Student: What is the starting design, and how does it sit?

The target is a DUF4351 domain-containing protein from Cyanophyceae, possibly just one domain: MSSLYFQAELSTILPQQQEGVMEIVTSWMEQGMRQATVSLVQRLLNRRCGGISPELDLAVQQLSTPQLEELSEALLDFTSEADLVAWLNERTEG

The starting nanobody is: QVQLQESGGGLVQAGGSLRLSCAASGITSAFYRMAWYRQTPGKQRERIAIIRFAGVTKYVDSVKGRFTISRDDAKNTMYLQMNSLIPEDTAVYYCNLKEFNYYGEDEFWGRGTQVTVSS

Modelled complex:
Amino acid sequence: MSSLYFQAELSTILPQQQEGVMEIVTSWMEQGMRQATVSLVQRLLNRRCGGISPELDLAVQQLSTPQLEELSEALLDFTSEADLVAWLNERTEG
Amino acid sequence: QVQLQESGGGLVQAGGSLRLSCAASGITSAFYRMAWYRQTPGKQRERIAIIRFAGVTKYVDSVKGRFTISRDDAKNTMYLQMNSLIPEDTAVYYCNLKEFNYYGEDEFWGRGTQVTVSS
């Protein structure tokens, strides 16, 4: 409902302005989806590892969406915080 | 923005030692790593030591066993202990830091410090 209403209102402005508004809305949606993914991954990590330090929580918040997806697969095999540390460390080789 | 300041370079006789320091300020990511590079005139800058997020270190063969990279997280300072120096170690040494963020990576360089090893 609100998405259809937004699209109808968007059609009332110039095409160049429409492109700018759509870019902003898309960015907000992507940020929201990423933050939800971070929250889910952090919750799963806490259950798999028995808790993780605030320092590691902050590092997980810096992961890209593709990296979060990779971590969500890898964490299925985690048994401790040390497994997360090793996984993150491997991503800092470059 | 990250700023890096090297110190500890200078002139030393072959067989001697030097300790380089790199003070970092303005780090905004909990997810970063630091490294030492060196460059001689006419050659490409070479990464010689790296200390990764969890403190795991790696060295190129030419310095392995002689150089030790370390980090004091409380001071945001990285060190390079250089022992058994040889004339081939003469170079400008650069501190390097890379921050990892959800939107990409940001890389920062110090201005460099000269190390000269006389025979």
């Amino acid at each position: 409902m609100s998405s259809l209403y937004f699209q109808a209102e968007l059609s009332t402005i110039l095409p160049q302005q429409q492109e700018g508004v759509m870019e902003i809305v898309t960015s907000w949606m992507e940020q929201g989806m990423r933050q939800a993914t971070v929250s889910l991954v952090q919750r799963l990590l806490n259950r798999r590892c028995g808790g993780i330090s605030p320092e590691l929580d902050l590092a997980v918040q810096q992961l890209s969406t593709p990296q979060l997806e990779e971590l969500s697969e890898a964490l299925l095999d985690f048994t401790s915080e040390a497994d997360l540390v090793a996984w993150l460390n491997e991503r800092t080789e470059g | 923005q990250v700023q890096l300041q090297e110190s500890g370079g200078g002139l030393v006789q072959a067989g001697g030692s030097l300790r380089l320091s790199c003070a970092a300020s303005g780090i905004t990511s909990a997810f970063y790593r630091m490294a030492w590079y060196r460059q001689t005139p006419g050659k490409q800058r070479e990464r010689i030591a790296i200390i990764r997020f969890a403190g795991v270190t790696k060295y190129v063969d030419s310095v392995k066993g002689r150089f030790t990279i370390s980090r004091d997280d409380a001071k945001n300072t990285m060190y390079l202990q250089m022992n058994s120096l040889i004339p081939e170690d003469t170079a400008v040494y650069y501190c390097n830091l890379k921050e990892f963020n959800y939107y990409g990576e940001d890389e920062f360089w110090g201005r460099g410090t000269q190390v000269t090893v006389s025979s």

Tutor: Every structure and outcome here is computed, with binding judged from modelled interfaces rather than measured. Numbering runs sequentially along each chain, without an antibody scheme.

The binder's Phe31 in CDR1 and Phe53 in CDR2 lie against target helices, sharing Ala59, Leu88 and Thr92. Its Arg47, Arg52 and Lys58 form salt bridges with target Glu93, while its Arg33 hydrogen-bonds to the backbone of target Gly94. In CDR3, Phe100 meets target Thr92, and Tyr102 rests on target Arg34 and makes a backbone hydrogen bond with target Gln62.

Student: How does a candidate with Ala30Leu, Arg52Tyr and Phe100Leu fare?

Tutor: It ranks far worse than the start and cannot be placed reliably. Tyrosine lacks the charge Arg52 offers target Glu93, but the edits facing target Leu58 and Thr92 could also be responsible.

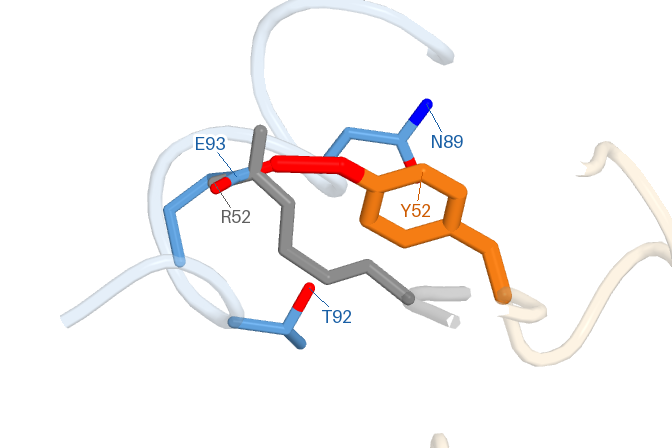
Arg52Tyr near target Asn89, Thr92 and Glu93, with the old side chain gray, the new one orange and target residues blue. The close-ups each come from a single predicted structure, whose polar contacts are dashed; a bond that most other predictions lack is treated as absent in the text.

Student: What about Phe31Leu with Phe53Met?

Tutor: Predicted binding is much weaker, and the pose is uncertain. Both rings cover the target's helical surface, so replacing them together may leave too little filling it.

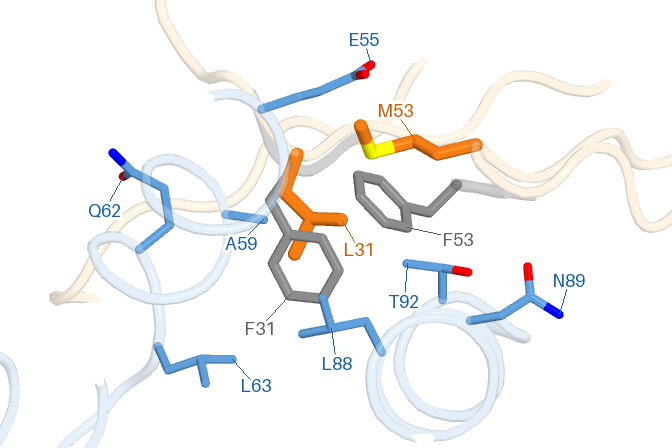
Phe31Leu and Phe53Met overlaid on the earlier pose, near target Ala59, Leu88 and Thr92.

Student: And Phe31Val, Arg33His and Tyr102Asp?

Tutor: That candidate ranks worse, with no dependable placement. Each new side chain is shorter, and histidine may fail to reach target Gly94 as arginine does.

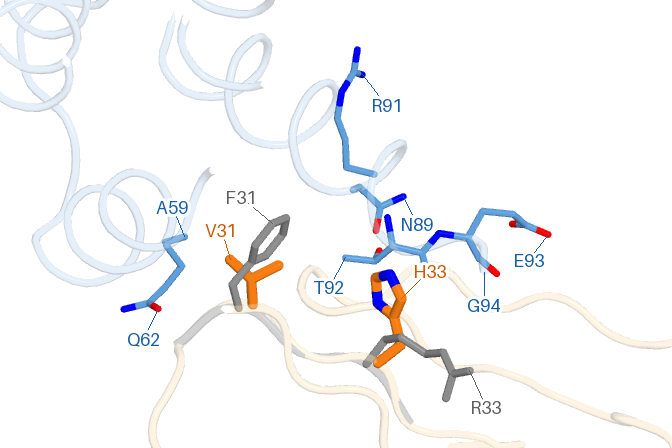
Phe31Val and Arg33His overlaid on the earlier pose, near target Gln62, Thr92 and Gly94.

Student: What do Phe53Ala and Tyr102Phe do?

Tutor: They rank far worse, leaving the binding geometry unresolved. Position 102 loses only a hydroxyl, whereas 53 loses the ring touching target Leu56, Ala59 and Leu88. That seems the likelier cost, though the edits are not separated.

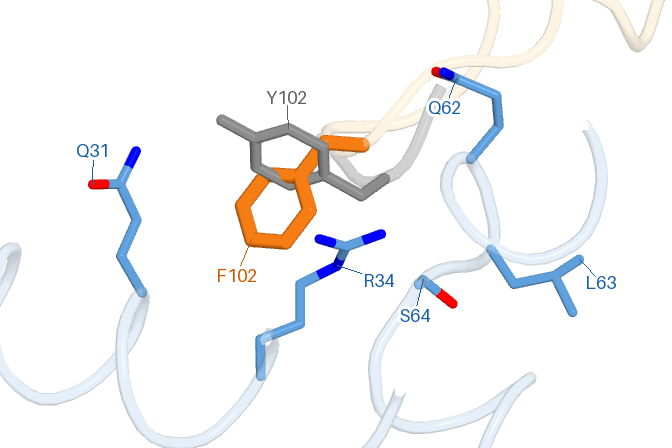
Tyr102Phe overlaid on the earlier pose, near target Arg34 and Gln62.

Student: How about Arg33Ala, Arg52Ala and Tyr102Phe?

Tutor: This one is predicted to bind more weakly, without a trustworthy pose. Alanines cannot supply the arginines' side-chain bonds to target Gly94 and Glu93, which may explain it.

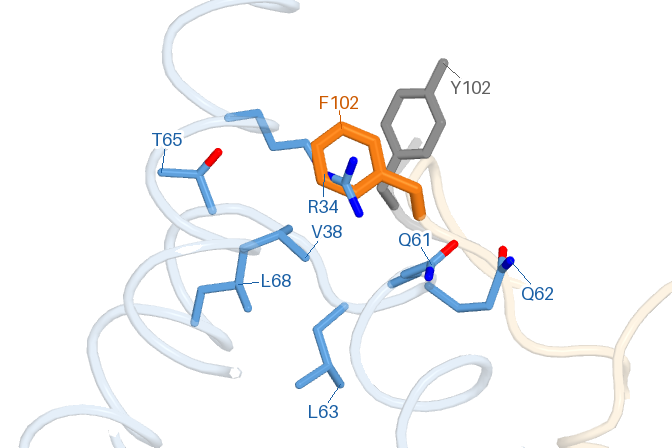
Tyr102Phe overlaid on the earlier pose, near target Arg34, Gln62 and Leu63.

Student: What happens with Ala30Val and Phe53Tyr?

Tutor: The ranking is about the same, so the start remains the current lead. Val30 touches target Ala59 as well as Leu58, and Tyr53 keeps phenylalanine's contacts. There appears to be room for these small additions, but no net reward.

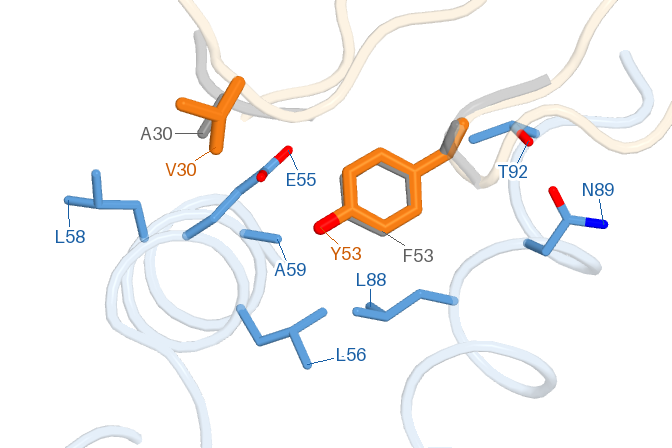
Phe53Tyr and Ala30Val near target Leu56, Leu58, Ala59 and Leu88.

Student: And Phe31Leu with Tyr102Pro?

Tutor: It ranks far better and becomes the current lead. Leu31 keeps target Ala59, Gln62 and Thr92 but lets go of Leu63 and Leu88. Pro102, having no backbone NH to donate, sits against target Arg34 and Gln62 without the old hydrogen bond.

Elsewhere, the binder's Phe53 trades target Leu88 for Glu55 and gains a backbone hydrogen bond to Asn89. Its Lys98 now bonds to target Gly94, while its Arg33 and Arg52 lose touch with target Thr92. Proline may stiffen CDR3 and leucine may let the binder settle differently, but neither earns the credit alone.

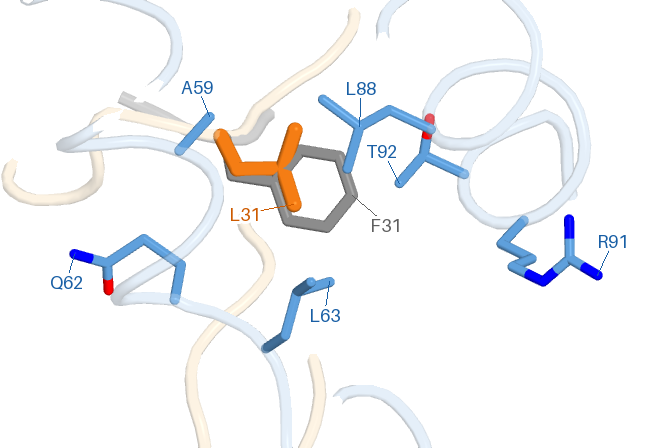
Phe31Leu near target Ala59, Gln62 and Thr92.

Student: What comes of Phe53Trp and Phe100Tyr?

Tutor: They rank worse than the current lead. Trp53 leaves target Glu55 and reaches Val85, Leu88 and Thr92, while Tyr100 keeps target Thr92. The binder's Leu31 loses target Ala59, so the larger ring may nudge it aside. Broader contact does not guarantee a better fit.

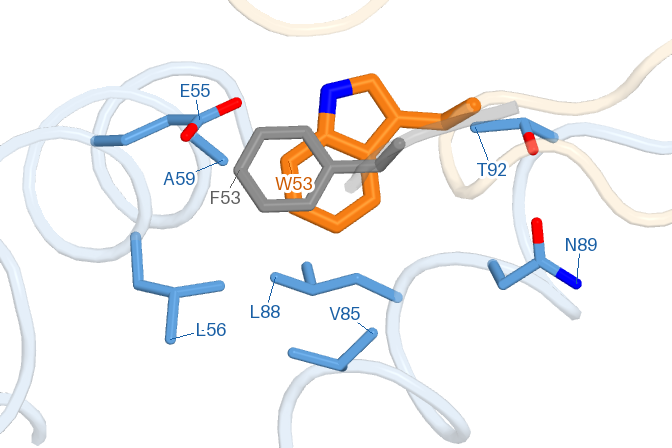
Phe53Trp near target Leu56, Val85, Leu88 and Thr92.

Student: How do Phe100Ser and Pro102Arg compare?

Tutor: Predicted binding is far weaker, and no clear pose emerges. Serine offers little surface to target Thr92, while arginine frees the loop and brings positive charge near target Arg34. Either could hurt.

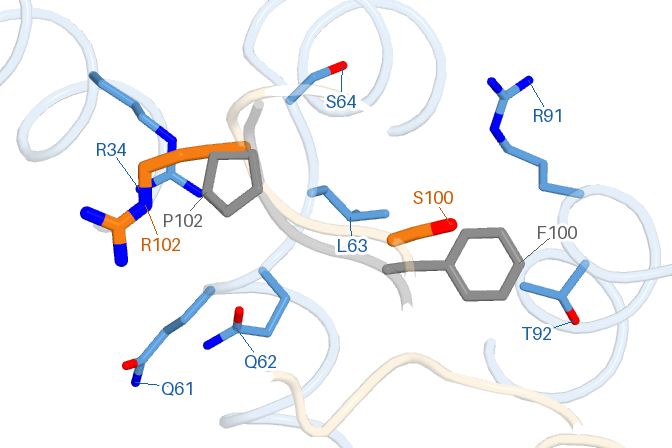
Pro102Arg and Phe100Ser near target Arg34, Gln62 and Thr92.

Student: What about Lys58Tyr with Pro102Asp?

Tutor: It ranks far worse, and its placement is doubtful. Aspartate might seem to suit target Arg34, but it removes proline's constraint, and tyrosine cannot keep lysine's salt bridge to target Glu93.

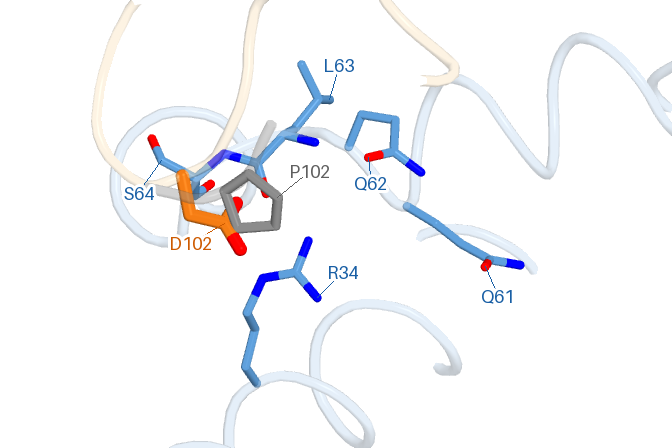
Pro102Asp overlaid on the earlier pose, near target Arg34 and Gln62.

Student: And Ser29Gly with Phe53Leu?

Tutor: This candidate ranks far worse, and the binder shifts position. Residue 29 only grazes target Gln62 either way. Leu53 keeps the backbone bond to target Asn89 but exchanges Glu55, Leu56 and Ala59 for Leu88. Glycine might loosen CDR1, though the pair leaves the cause open.

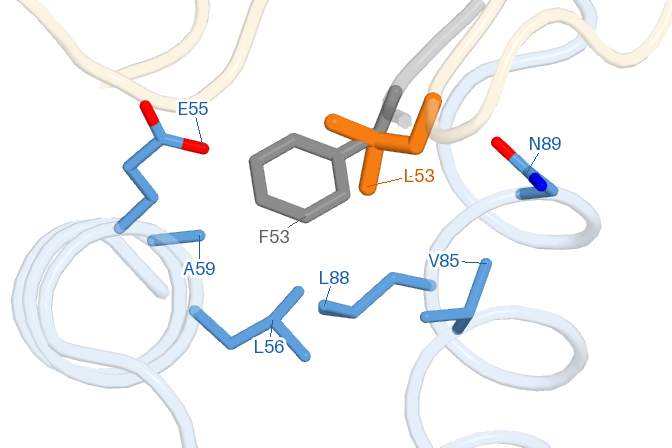
Phe53Leu near target Leu56, Ala59, Leu88 and Asn89.

Student: What do Arg52Leu, Phe53Leu and Asn101Asp give?

Tutor: They are predicted to bind more tightly, and this becomes the current lead. Leu52 gives up the salt bridge but still lies against target Asn89 and Glu93. Leu53 moves onto target Leu88 and Asn89, keeping its backbone bond, and the binder's Arg33 gains a hydrogen bond to the backbone of target Thr92. Residue 101 still just brushes target Gln62.

Phe53Leu thus appears in both a loss and a gain, so its value seems to depend on the accompanying edits.

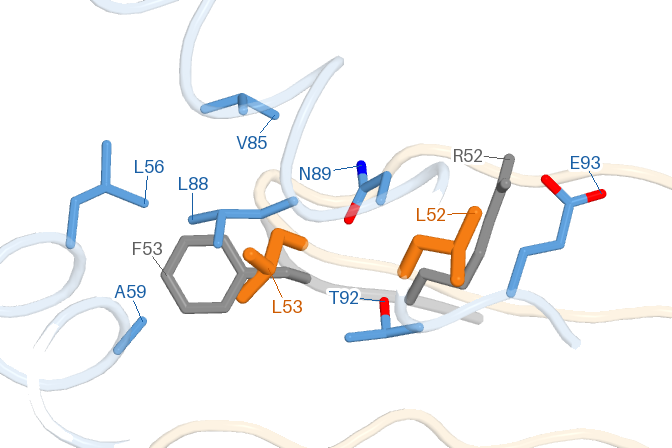
Phe53Leu and Arg52Leu near target Leu88, Asn89 and Glu93.

Student: How does Arg33Gln with Leu53Ile fare?

Tutor: It ranks far worse, with no reliable geometry. Glutamine is shorter and uncharged, so it may miss the backbone of target Thr92 and Gly94. Isoleucine branches closer to the main chain and may fit target Leu88 less well.

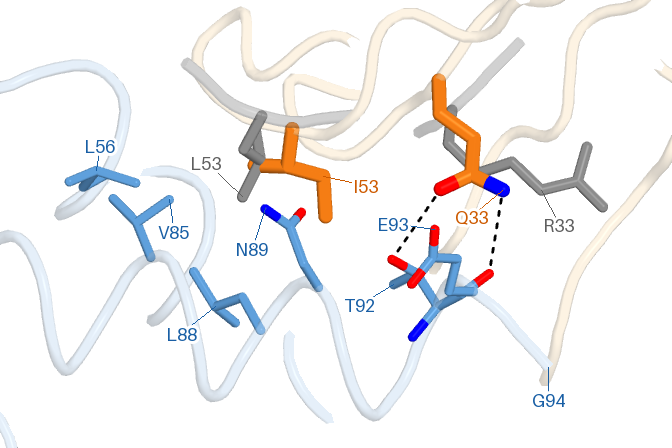
Leu53Ile and Arg33Gln near target Leu88, Thr92 and Gly94.

Student: And Gly55Asp with Glu99Gln?

Tutor: That ranks better and takes over as the current lead. Neither position, in CDR2 and CDR3 respectively, touches the target consistently before or after, so the contacts do not explain the gain.

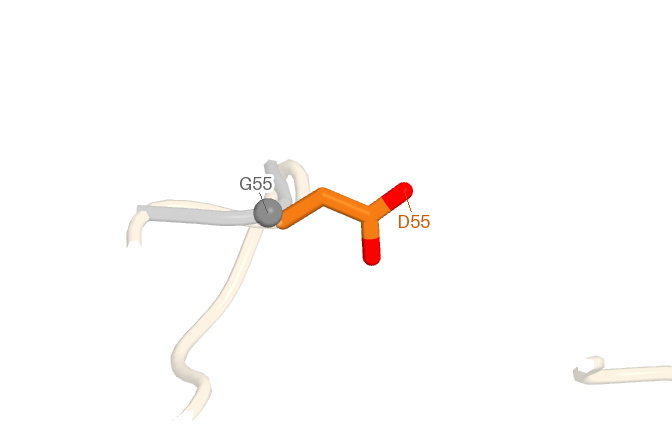
Gly55Asp, with no target residue close enough to be drawn.

Student: What about Leu31Pro, Leu53His and Tyr103Val?

Tutor: Binding is predicted to be much weaker, and the pose is unsettled. Proline could distort CDR1 where it meets target Ala59 and Gln62, and histidine puts a polar ring beside target Leu88. Tyr103 has no lasting target contact to lose.

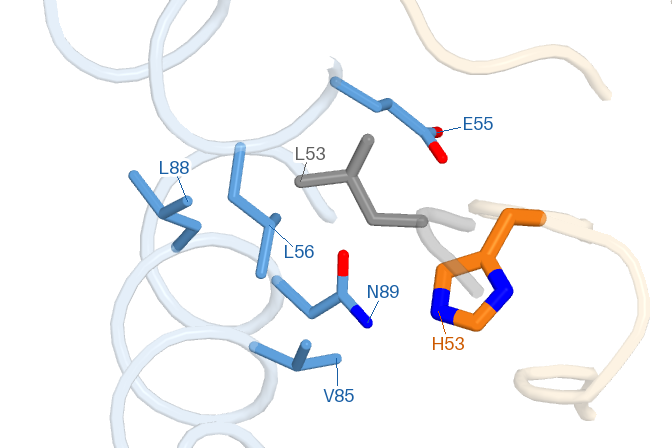
Leu53His overlaid on the earlier pose, near target Leu88 and Asn89.

Student: How do Arg33Ser, Leu52Val and Phe100Met turn out?

Tutor: They rank far worse, with no convincing placement. Serine probably cannot reach the target backbone, valine offers less surface to target Asn89 and Glu93, and methionine replaces the ring against target Thr92. Their shares of the loss are unknown.

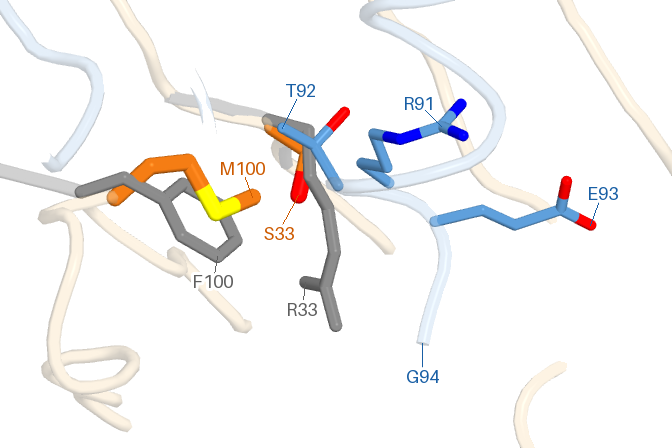
Phe100Met and Arg33Ser overlaid on the earlier pose, near target Thr92, Glu93 and Gly94.

Student: Which design comes out best overall?

Tutor: The one carrying Phe31Leu, Arg52Leu, Phe53Leu, Gly55Asp, Glu99Gln, Asn101Asp and Tyr102Pro. It ranks far better than the start, and its interface is predicted with confidence.

Its sequence is: QVQLQESGGGLVQAGGSLRLSCAASGITSALYRMAWYRQTPGKQRERIAIILLADVTKYVDSVKGRFTISRDDAKNTMYLQMNSLIPEDTAVYYCNLKQFDPYGEDEFWGRGTQVTVSS

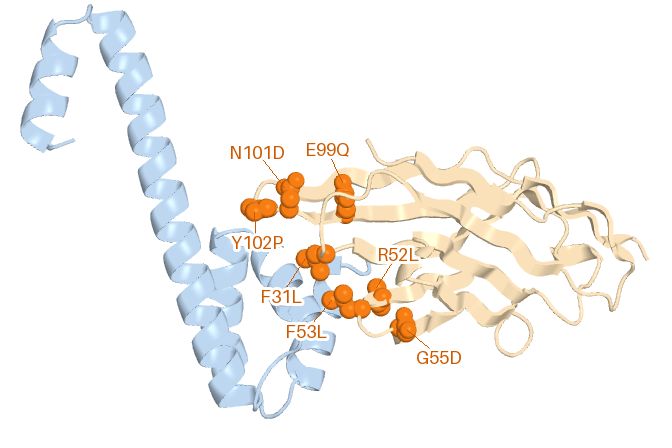
The whole final complex, with the target pale blue, the binder pale orange and side chains that differ from the start as orange spheres.

Student: So what does this target want from a binder?

Tutor: The predictions favor medium-sized nonpolar side chains along its helices: Leu31 against target Ala59, Gln62 and Thr92, Leu52 against Asn89 and Glu93, and Leu53 against Leu88, with a backbone bond to Asn89. In CDR3 they favor Phe100 on target Thr92 and Pro102 beside target Arg34 and Gln62.

At the target's chain end, they favor long, positive side chains. The binder's Arg47 and Lys58 pair with target Glu93, its Arg33 bonds to the backbone of target Thr92 and Gly94, and its Lys98 also reaches Gly94.

They argue against shortening the binder's Arg33, replacing its Phe100, Lys58 or Pro102, or putting alanine or tryptophan at 53. Every candidate doing so ranks lower, but each carries several edits, so these cautions apply most firmly to the combinations tried.